The starting design was an antibody Fv modelled against the InsA N-terminal domain-containing protein from Sulfolobaceae, with loops from both of its chains resting on the target's strands.

Target sequence: MKCRCCGSTNVIKYGKLKSGKRVYYCKDCHRYWVENATFSKYPDSVRNRAVSLVKQGKSVREVSKELLIPKSTIYKWVAKTCDEER

Starting design: VH: QVQLQQSGPELVRPGVSVKISCKGSGYTFTDSVIHWVKQSHAKSLEWIGVFDILYDDINYNQKFKGRATMTVDKSSSTAYMELARLTSEDSAIYYCARYPTYYDSYNYTAYWGQGTSVTVSS VL: DIVLTQSPASLAVSLGQRATISCRASESDNDDDPYLMNWFQQKPGQPPKLLISAETHRASGVPARFIGSGSGTDFSLNIHPVEEDDTAMYFCQQLNYNSSTFGGGTKLEIK

A model of the two together, with the target as the first chain:
Amino acid sequence: MKCRCCGSTNVIKYGKLKSGKRVYYCKDCHRYWVENATFSKYPDSVRNRAVSLVKQGKSVREVSKELLIPKSTIYKWVAKTCDEER
Amino acid sequence: QVQLQQSGPELVRPGVSVKISCKGSGYTFTDSVIHWVKQSHAKSLEWIGVFDILYDDINYNQKFKGRATMTVDKSSSTAYMELARLTSEDSAIYYCARYPTYYDSYNYTAYWGQGTSVTVSS
Amino acid sequence: DIVLTQSPASLAVSLGQRATISCRASESDNDDDPYLMNWFQQKPGQPPKLLISAETHRASGVPARFIGSGSGTDFSLNIHPVEEDDTAMYFCQQLNYNSSTFGGGTKLEIK
């Protein structure tokens, strides 16, 4: 298992949600995430950061690799934010 | 400028409930992980529970399960902890704390409220 | 329940020397649910302040003289060199996503 944020292998199991989904923690970047997190439930701050990075000139592919979010999801967010321009 | 502002002191009788508020500012409330902690006269810290607002997931210390109820109001950026059936052993300072989250890349630290003193007297 | 035993309960250390605070867990991980160890400083009249996360990671703004270490059931916080401002209570906390426990605390005084 690799860290969703930094790609480190220094990852531990960190408990579970009530739903039974596994929680992981990265000991290198000190963040946690939920296994197979649904992309439809991304917090607003993640969406805003992804859109901001694209608007700053990063490609959707670069942002997808950096944030570990599918390109299609980021493309959908950017399209929604920039409807009149594209 | 991250701040957690807690409600004021409570003086109550045994058997009553208290509900403590913890209003956050200067950060994204909906991505927050809020812990509640009791500090007794002996300065000891006791974990009450945690509310992960991002995943809407709650975990309680078994000792407080059934007496403590944690809730949030996203529209007012406020977390609440209600403690029922108080006894003199519940007299303490109660803290809310925002622990570092997935999205806190620049300031990796915990932010604590100022504490709420609860005094249970007969 | 996991019990965290801090030792010593109090210590006095000369300015510039080393303070060592220990935290021992009553049990280690026995499944896929390991715990992390945090350290907090609390000065009189203030809420706790996070010093160390995940055994060794200093929180933002914490000086390098605070060093966390340990694994399994035995953890420590080292402060070297101690400064006058380090007079405080120190707490360890063990946690994962589902549960947490605090140690009983250690009072540090600079003599």

Numbering runs sequentially along each chain. Light CDR-L1 and CDR-L3 lay along target I12 to L17 and reached R22, while CDR-L2 met target Y25, K27 and H30. The heavy loops gathered around target Y32 and extended to P43, S45 and V46. All structures and binding outcomes here were computed, not measured.

The first variant was heavy L54→K, in CDR-H2, where the leucine lay against target P43. My read of the prediction was no real difference in affinity. The lysine sat near the like charge of target K80, an unpromising pairing that apparently cost little. The starting sequence remained the working design.

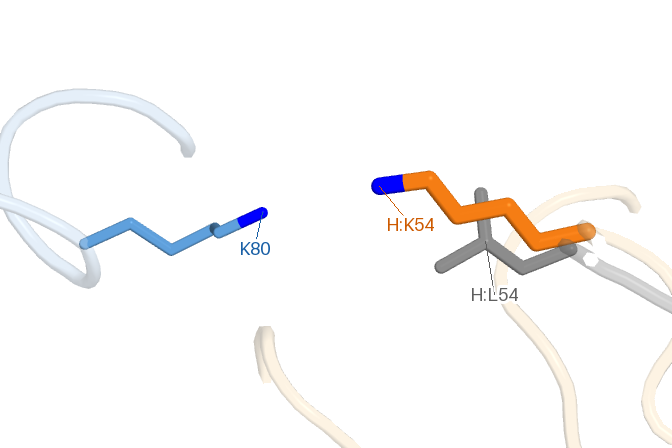
Heavy L54→K near target K80, with the old side chain in gray, the new one in orange and target residues in blue. These views use one predicted model apiece and draw its polar contacts as dashes; the text follows the consensus of the predictions, so the two can differ.

Heavy D31→N neutralized a CDR-H1 aspartate that hydrogen-bonded to target S45. There was reason to expect binding neither stronger nor weaker, and the substitution was not kept. The pose shifted and the asparagine found no lasting partner, suggesting that the S45 bond mattered little.

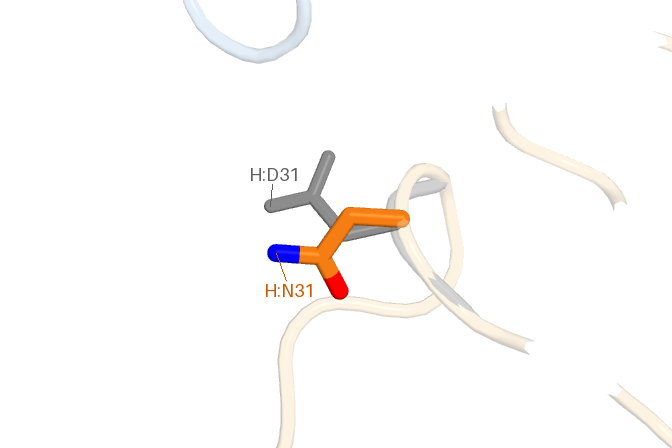
Heavy D31→N, with no target residue close enough to be drawn.

Heavy Y55→G removed a CDR-H2 ring that nestled against target L17, Y32 and V34. Judged against the working design, the predicted hold was looser. Glycine made no consistent contact, the pose moved, and nearby heavy D57 lost target L17 and the K18 backbone. The ring probably both covered this hydrophobic patch and steadied its loop.

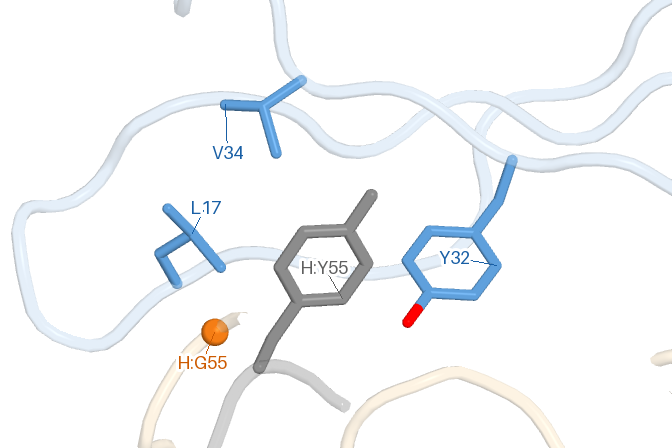
Heavy Y55→G beside target L17, Y32 and V34.

Light L95→M changed a CDR-L3 residue that only grazed target Y14. Predicted binding held, and the leucine stayed. Methionine grazed Y14 in the same way, so the exchange probably offered the target nothing new.

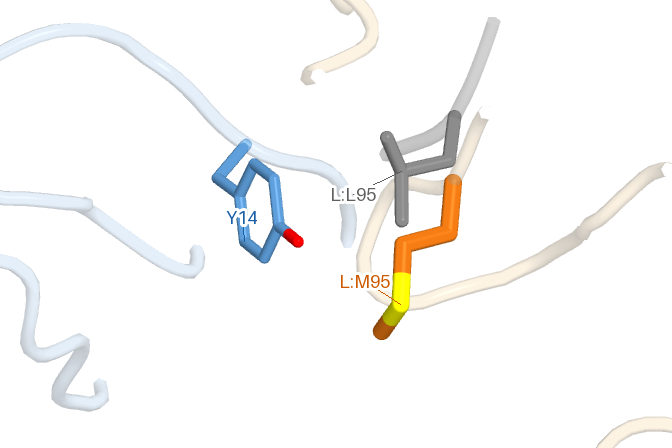
Light L95→M beside target Y14.

Light Y97→F took the hydroxyl off a CDR-L3 ring that sat among target Y14, K16, L17, V23 and Y32, with its backbone hydrogen-bonded to that of Y14. Computed affinity improved, and this became the working design. Phenylalanine kept all those contacts, while a shift in pose brought light L36 onto target K27 and took light A54 off target Y25. The largely nonpolar pocket may prefer a ring with no hydroxyl to bury, though the contacts alone do not explain the gain.

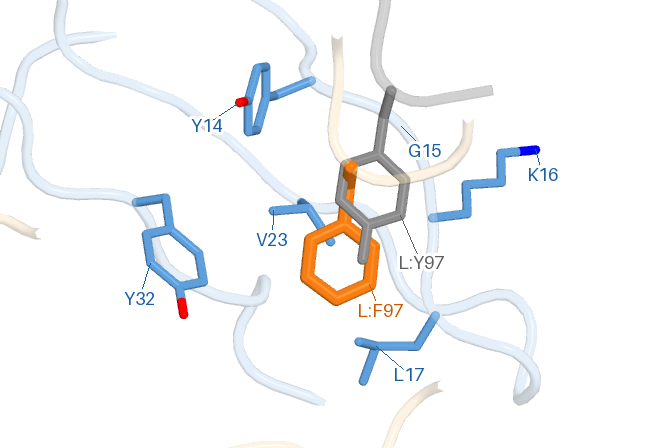
Light Y97→F among target Y14, K16, L17, V23 and Y32.

Next door, light N98→R replaced an asparagine that hydrogen-bonded to the backbone of target K16. With this substitution, predicted binding weakened sharply. The complex could not be placed with confidence, so there were no new contacts to interpret. A short amide may be needed to fit against that backbone.

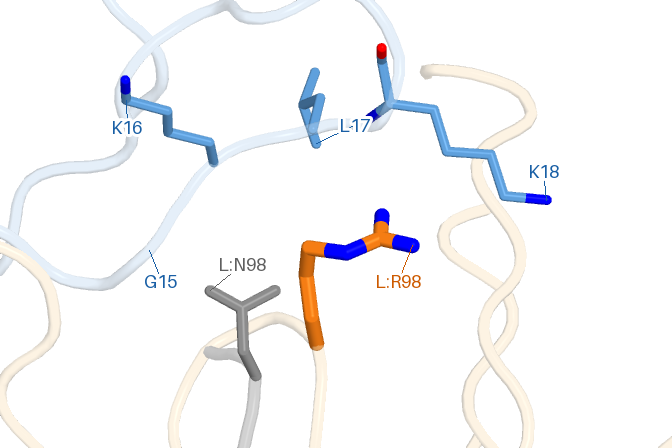
Light N98→R near target G15, K16, L17 and K18.

Light P34→D altered a CDR-L1 proline that by then only brushed target I12 and K13. I read the prediction as a gain in affinity, and the substitution was carried forward. The aspartate settled against both residues and hydrogen-bonded to the K13 backbone, including through its own main chain. Light D32 also gained a salt bridge to target K16 and a backbone bond to R22. Proline lacks an amide hydrogen and constrains the chain, so replacing it plausibly let the loop pair with the target strand.

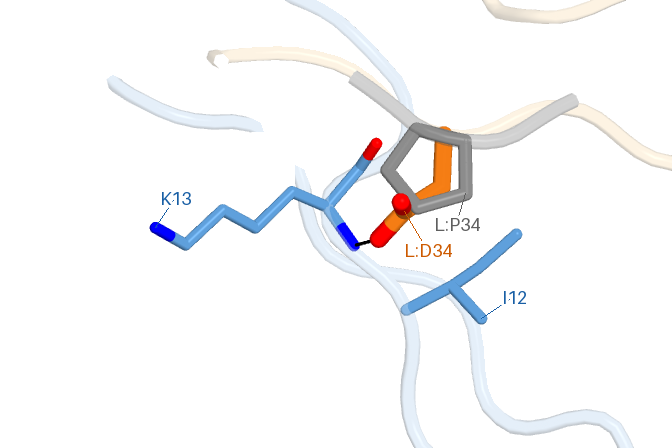
Light P34→D beside target I12 and K13.

The next variant combined heavy D31→N + L54→K + Y99→R with light D33→N. Heavy D31 had been touching target P43 and S45, heavy L54 lay on P43, heavy Y99 in CDR-H3 had no regular partner, and light D33 formed a salt bridge with target R22. There was reason to expect stronger binding, and all four substitutions entered the working design.

In the shifted pose, heavy R99 hydrogen-bonded to the target H30 backbone and leaned on Y32, heavy K54 formed a salt bridge with target D83, and heavy N31 made no lasting contact. Light N33 lay against target G15 and hydrogen-bonded to R22. Since the substitutions at heavy 31 and 54 had each been neutral earlier, R99 and N33 were tempting explanations, but no variant isolated either.

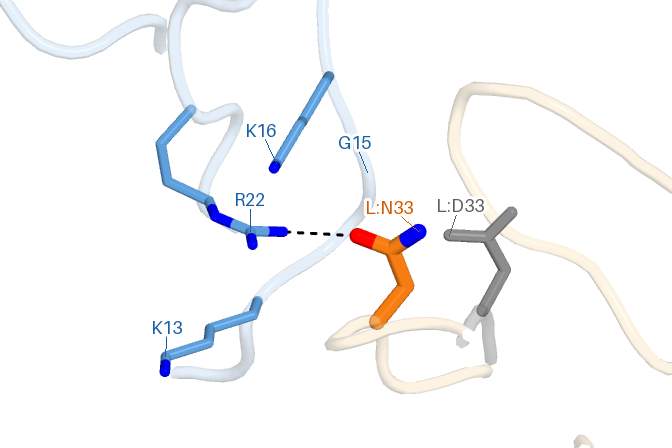
Light D33→N near target K13, G15, K16 and R22.

Light L36→E put a charge where a CDR-L1 leucine lay across target I12, Y14, Y25 and K27. Against the working design, the modelled hold was far looser. Glutamate hydrogen-bonded to both tyrosines but gave up I12 and K27, and the pose moved, breaking the bonds from heavy R99 to target H30 and heavy K54 to target D83. The new hydrogen bonds probably could not repay the cost of burying a carboxylate on this hydrophobic surface.

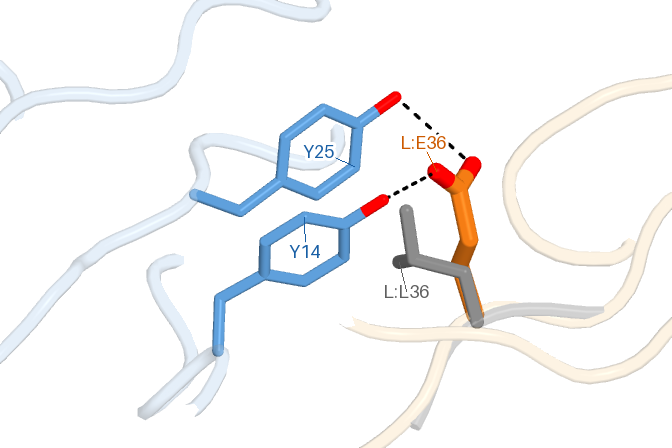
Light L36→E beside target Y14 and Y25.

Light D32→T removed a CDR-L1 carboxylate that formed salt bridges with target K13 and R22. Computed binding held, and the aspartate was retained. Threonine scarcely reached either residue, so those salt bridges seemed to add little, as is common for charge pairs that compete with water.

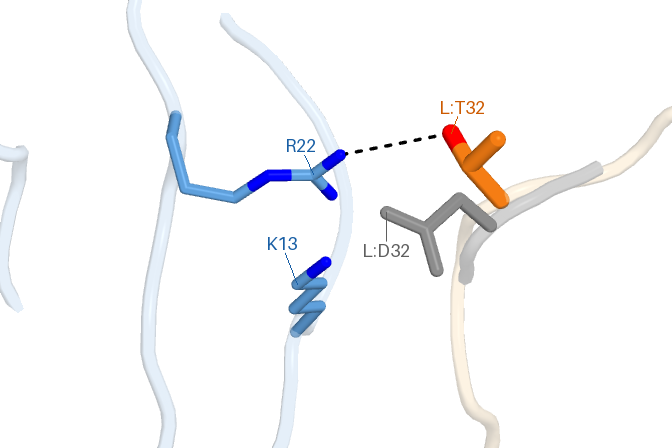
Light D32→T beside target K13 and R22.

Heavy K54→E + Y103→S then came together with light E55→D + F97→Y. Heavy K54 and Y103 both contacted target D83, light E55 paired with target K27, and light F97 filled the pocket beside target Y14. Predicted affinity was reduced. Heavy E54 had no stable partner, heavy S103 only skimmed target A79 and K80, and heavy R99 lost target H30 and Y32 as the pose shifted. Light D55 and Y97 kept their predecessors' contacts. Restoring the hydroxyl undid an earlier gain and may have contributed, but the loss could not be assigned to one substitution.

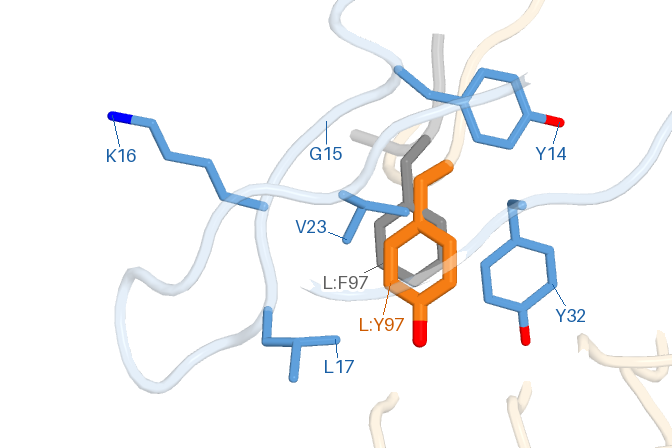
Light F97→Y among target Y14, K16, L17, V23 and Y32.

Light N96→M replaced a CDR-L3 asparagine resting on target Y14. With methionine there, modelled binding weakened greatly. It still lay on Y14, but light N98 lost its bond to the target K16 backbone, light D34 its packing on K13, and light D32 its salt bridge to R22. The longer side chain probably disturbed the fit of both light loops.

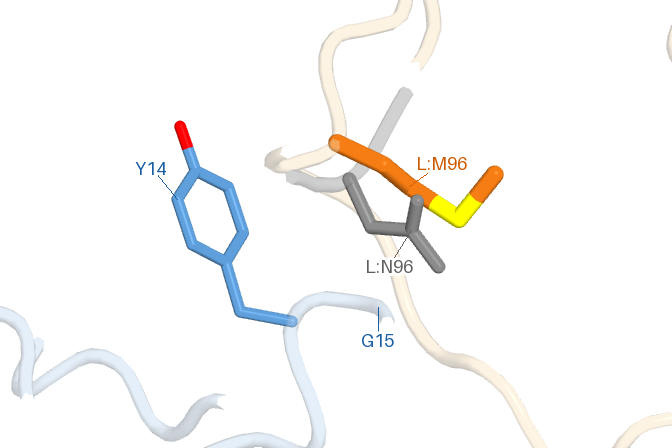
Light N96→M beside target Y14 and G15.

Heavy D52→V changed a CDR-H2 aspartate that both lay against target Y32 and hydrogen-bonded to it. My reading was a probable loss in predicted affinity. Valine made only glancing contact with Y32, and no other contacts changed, which pointed to the polar interaction as a real contributor.

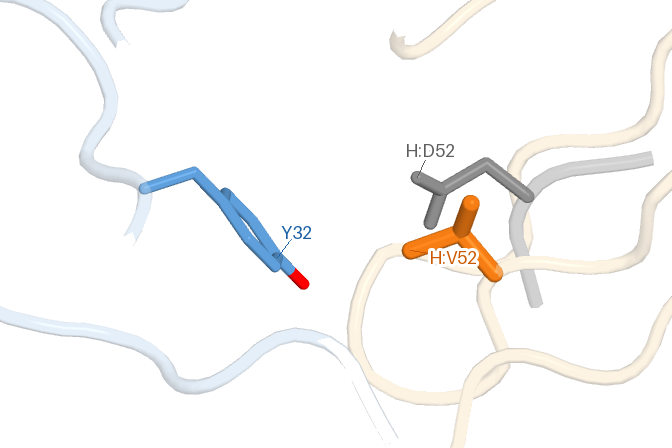
Heavy D52→V beside target Y32.

Another variant joined heavy Y55→R with light N33→V + A54→R + N98→D. Heavy Y55 covered target L17, Y32 and V34. Light N33 contacted target G15 and R22, light A54 lightly touched K27 and H30, and light N98 bound the K16 backbone. There was reason to expect much weaker binding, and no reliable pose emerged. Heavy 55 and light 98 had each proved sensitive already, but the four effects could not be separated.

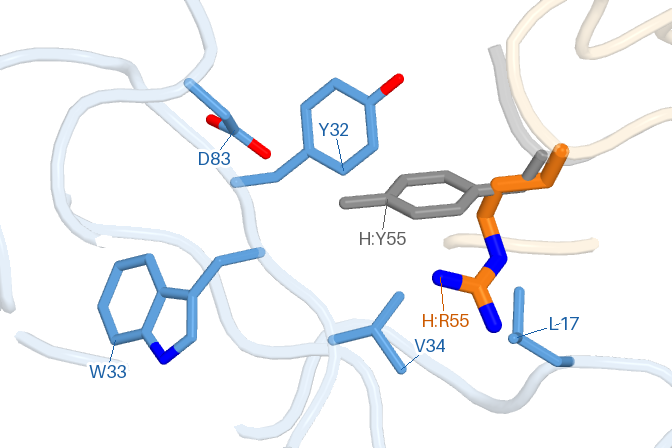
Heavy Y55→R laid onto the earlier pose, near target L17, Y32, W33, V34 and D83.

Light A54→Q, on its own, enlarged that CDR-L2 alanine at the edge of target K27 and H30. Compared with the working design, the predicted hold was looser. Glutamine hydrogen-bonded to target Y25, H30 and the K27 backbone, yet heavy R99 and light H57 lost their interactions with H30. The larger side chain seemed to displace contacts worth more than those it made.

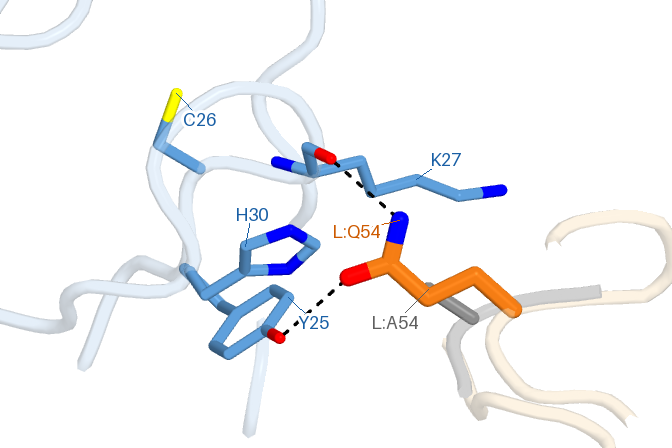
Light A54→Q among target Y25, C26, K27 and H30.

Light S53→T added a methyl group to a framework serine on the fringe of target Y25 and H30. Predicted binding held, and the serine stayed. Threonine was equally peripheral. The salt bridge from heavy K54 to target D83 disappeared without evident cost, suggesting that it was dispensable.

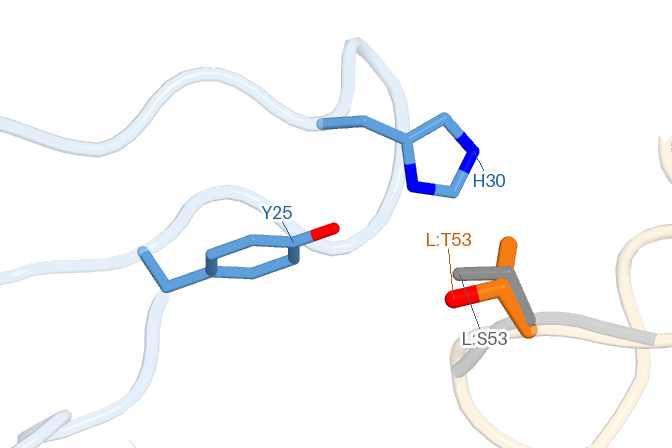
Light S53→T beside target Y25 and H30.

The best design overall carried heavy D31→N + L54→K + Y99→R and light D33→N + P34→D + Y97→F. It was predicted to bind far better than the start, with a confidently modelled interface.

Final design: VH: QVQLQQSGPELVRPGVSVKISCKGSGYTFTNSVIHWVKQSHAKSLEWIGVFDIKYDDINYNQKFKGRATMTVDKSSSTAYMELARLTSEDSAIYYCARRPTYYDSYNYTAYWGQGTSVTVSS VL: DIVLTQSPASLAVSLGQRATISCRASESDNDDNDYLMNWFQQKPGQPPKLLISAETHRASGVPARFIGSGSGTDFSLNIHPVEEDDTAMYFCQQLNFNSSTFGGGTKLEIK

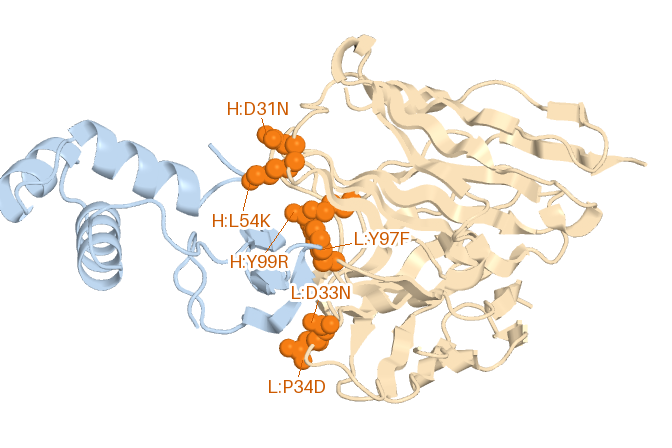
The final complex, with the target in pale blue, the binder in pale orange and the side chains that differ from the start as orange spheres.

The predictions favored a binder that paired with the target's backbone from K13 to K16 and covered the hydrophobic surfaces beside it. That meant aspartate over proline at light 34, asparagines at light 96 and 98, and phenylalanine at light 97. Light 36 was best left as a nonpolar leucine over target I12, Y14 and Y25, and heavy 55 as an aromatic over target L17, Y32 and V34. Target Y32 also favored a hydrogen-bonding partner at heavy 52. Arginine at heavy 99 and asparagine at light 33 were supported only as part of a combination.

The salt bridges from light 32 and heavy 54 appeared optional. The changes to avoid, on these predictions, were a charge at light 36, a longer side chain at light 54, 96 or 98, and removal of the heavy 55 ring. Extra hydrogen bonds did not help when they came at the expense of the surrounding fit.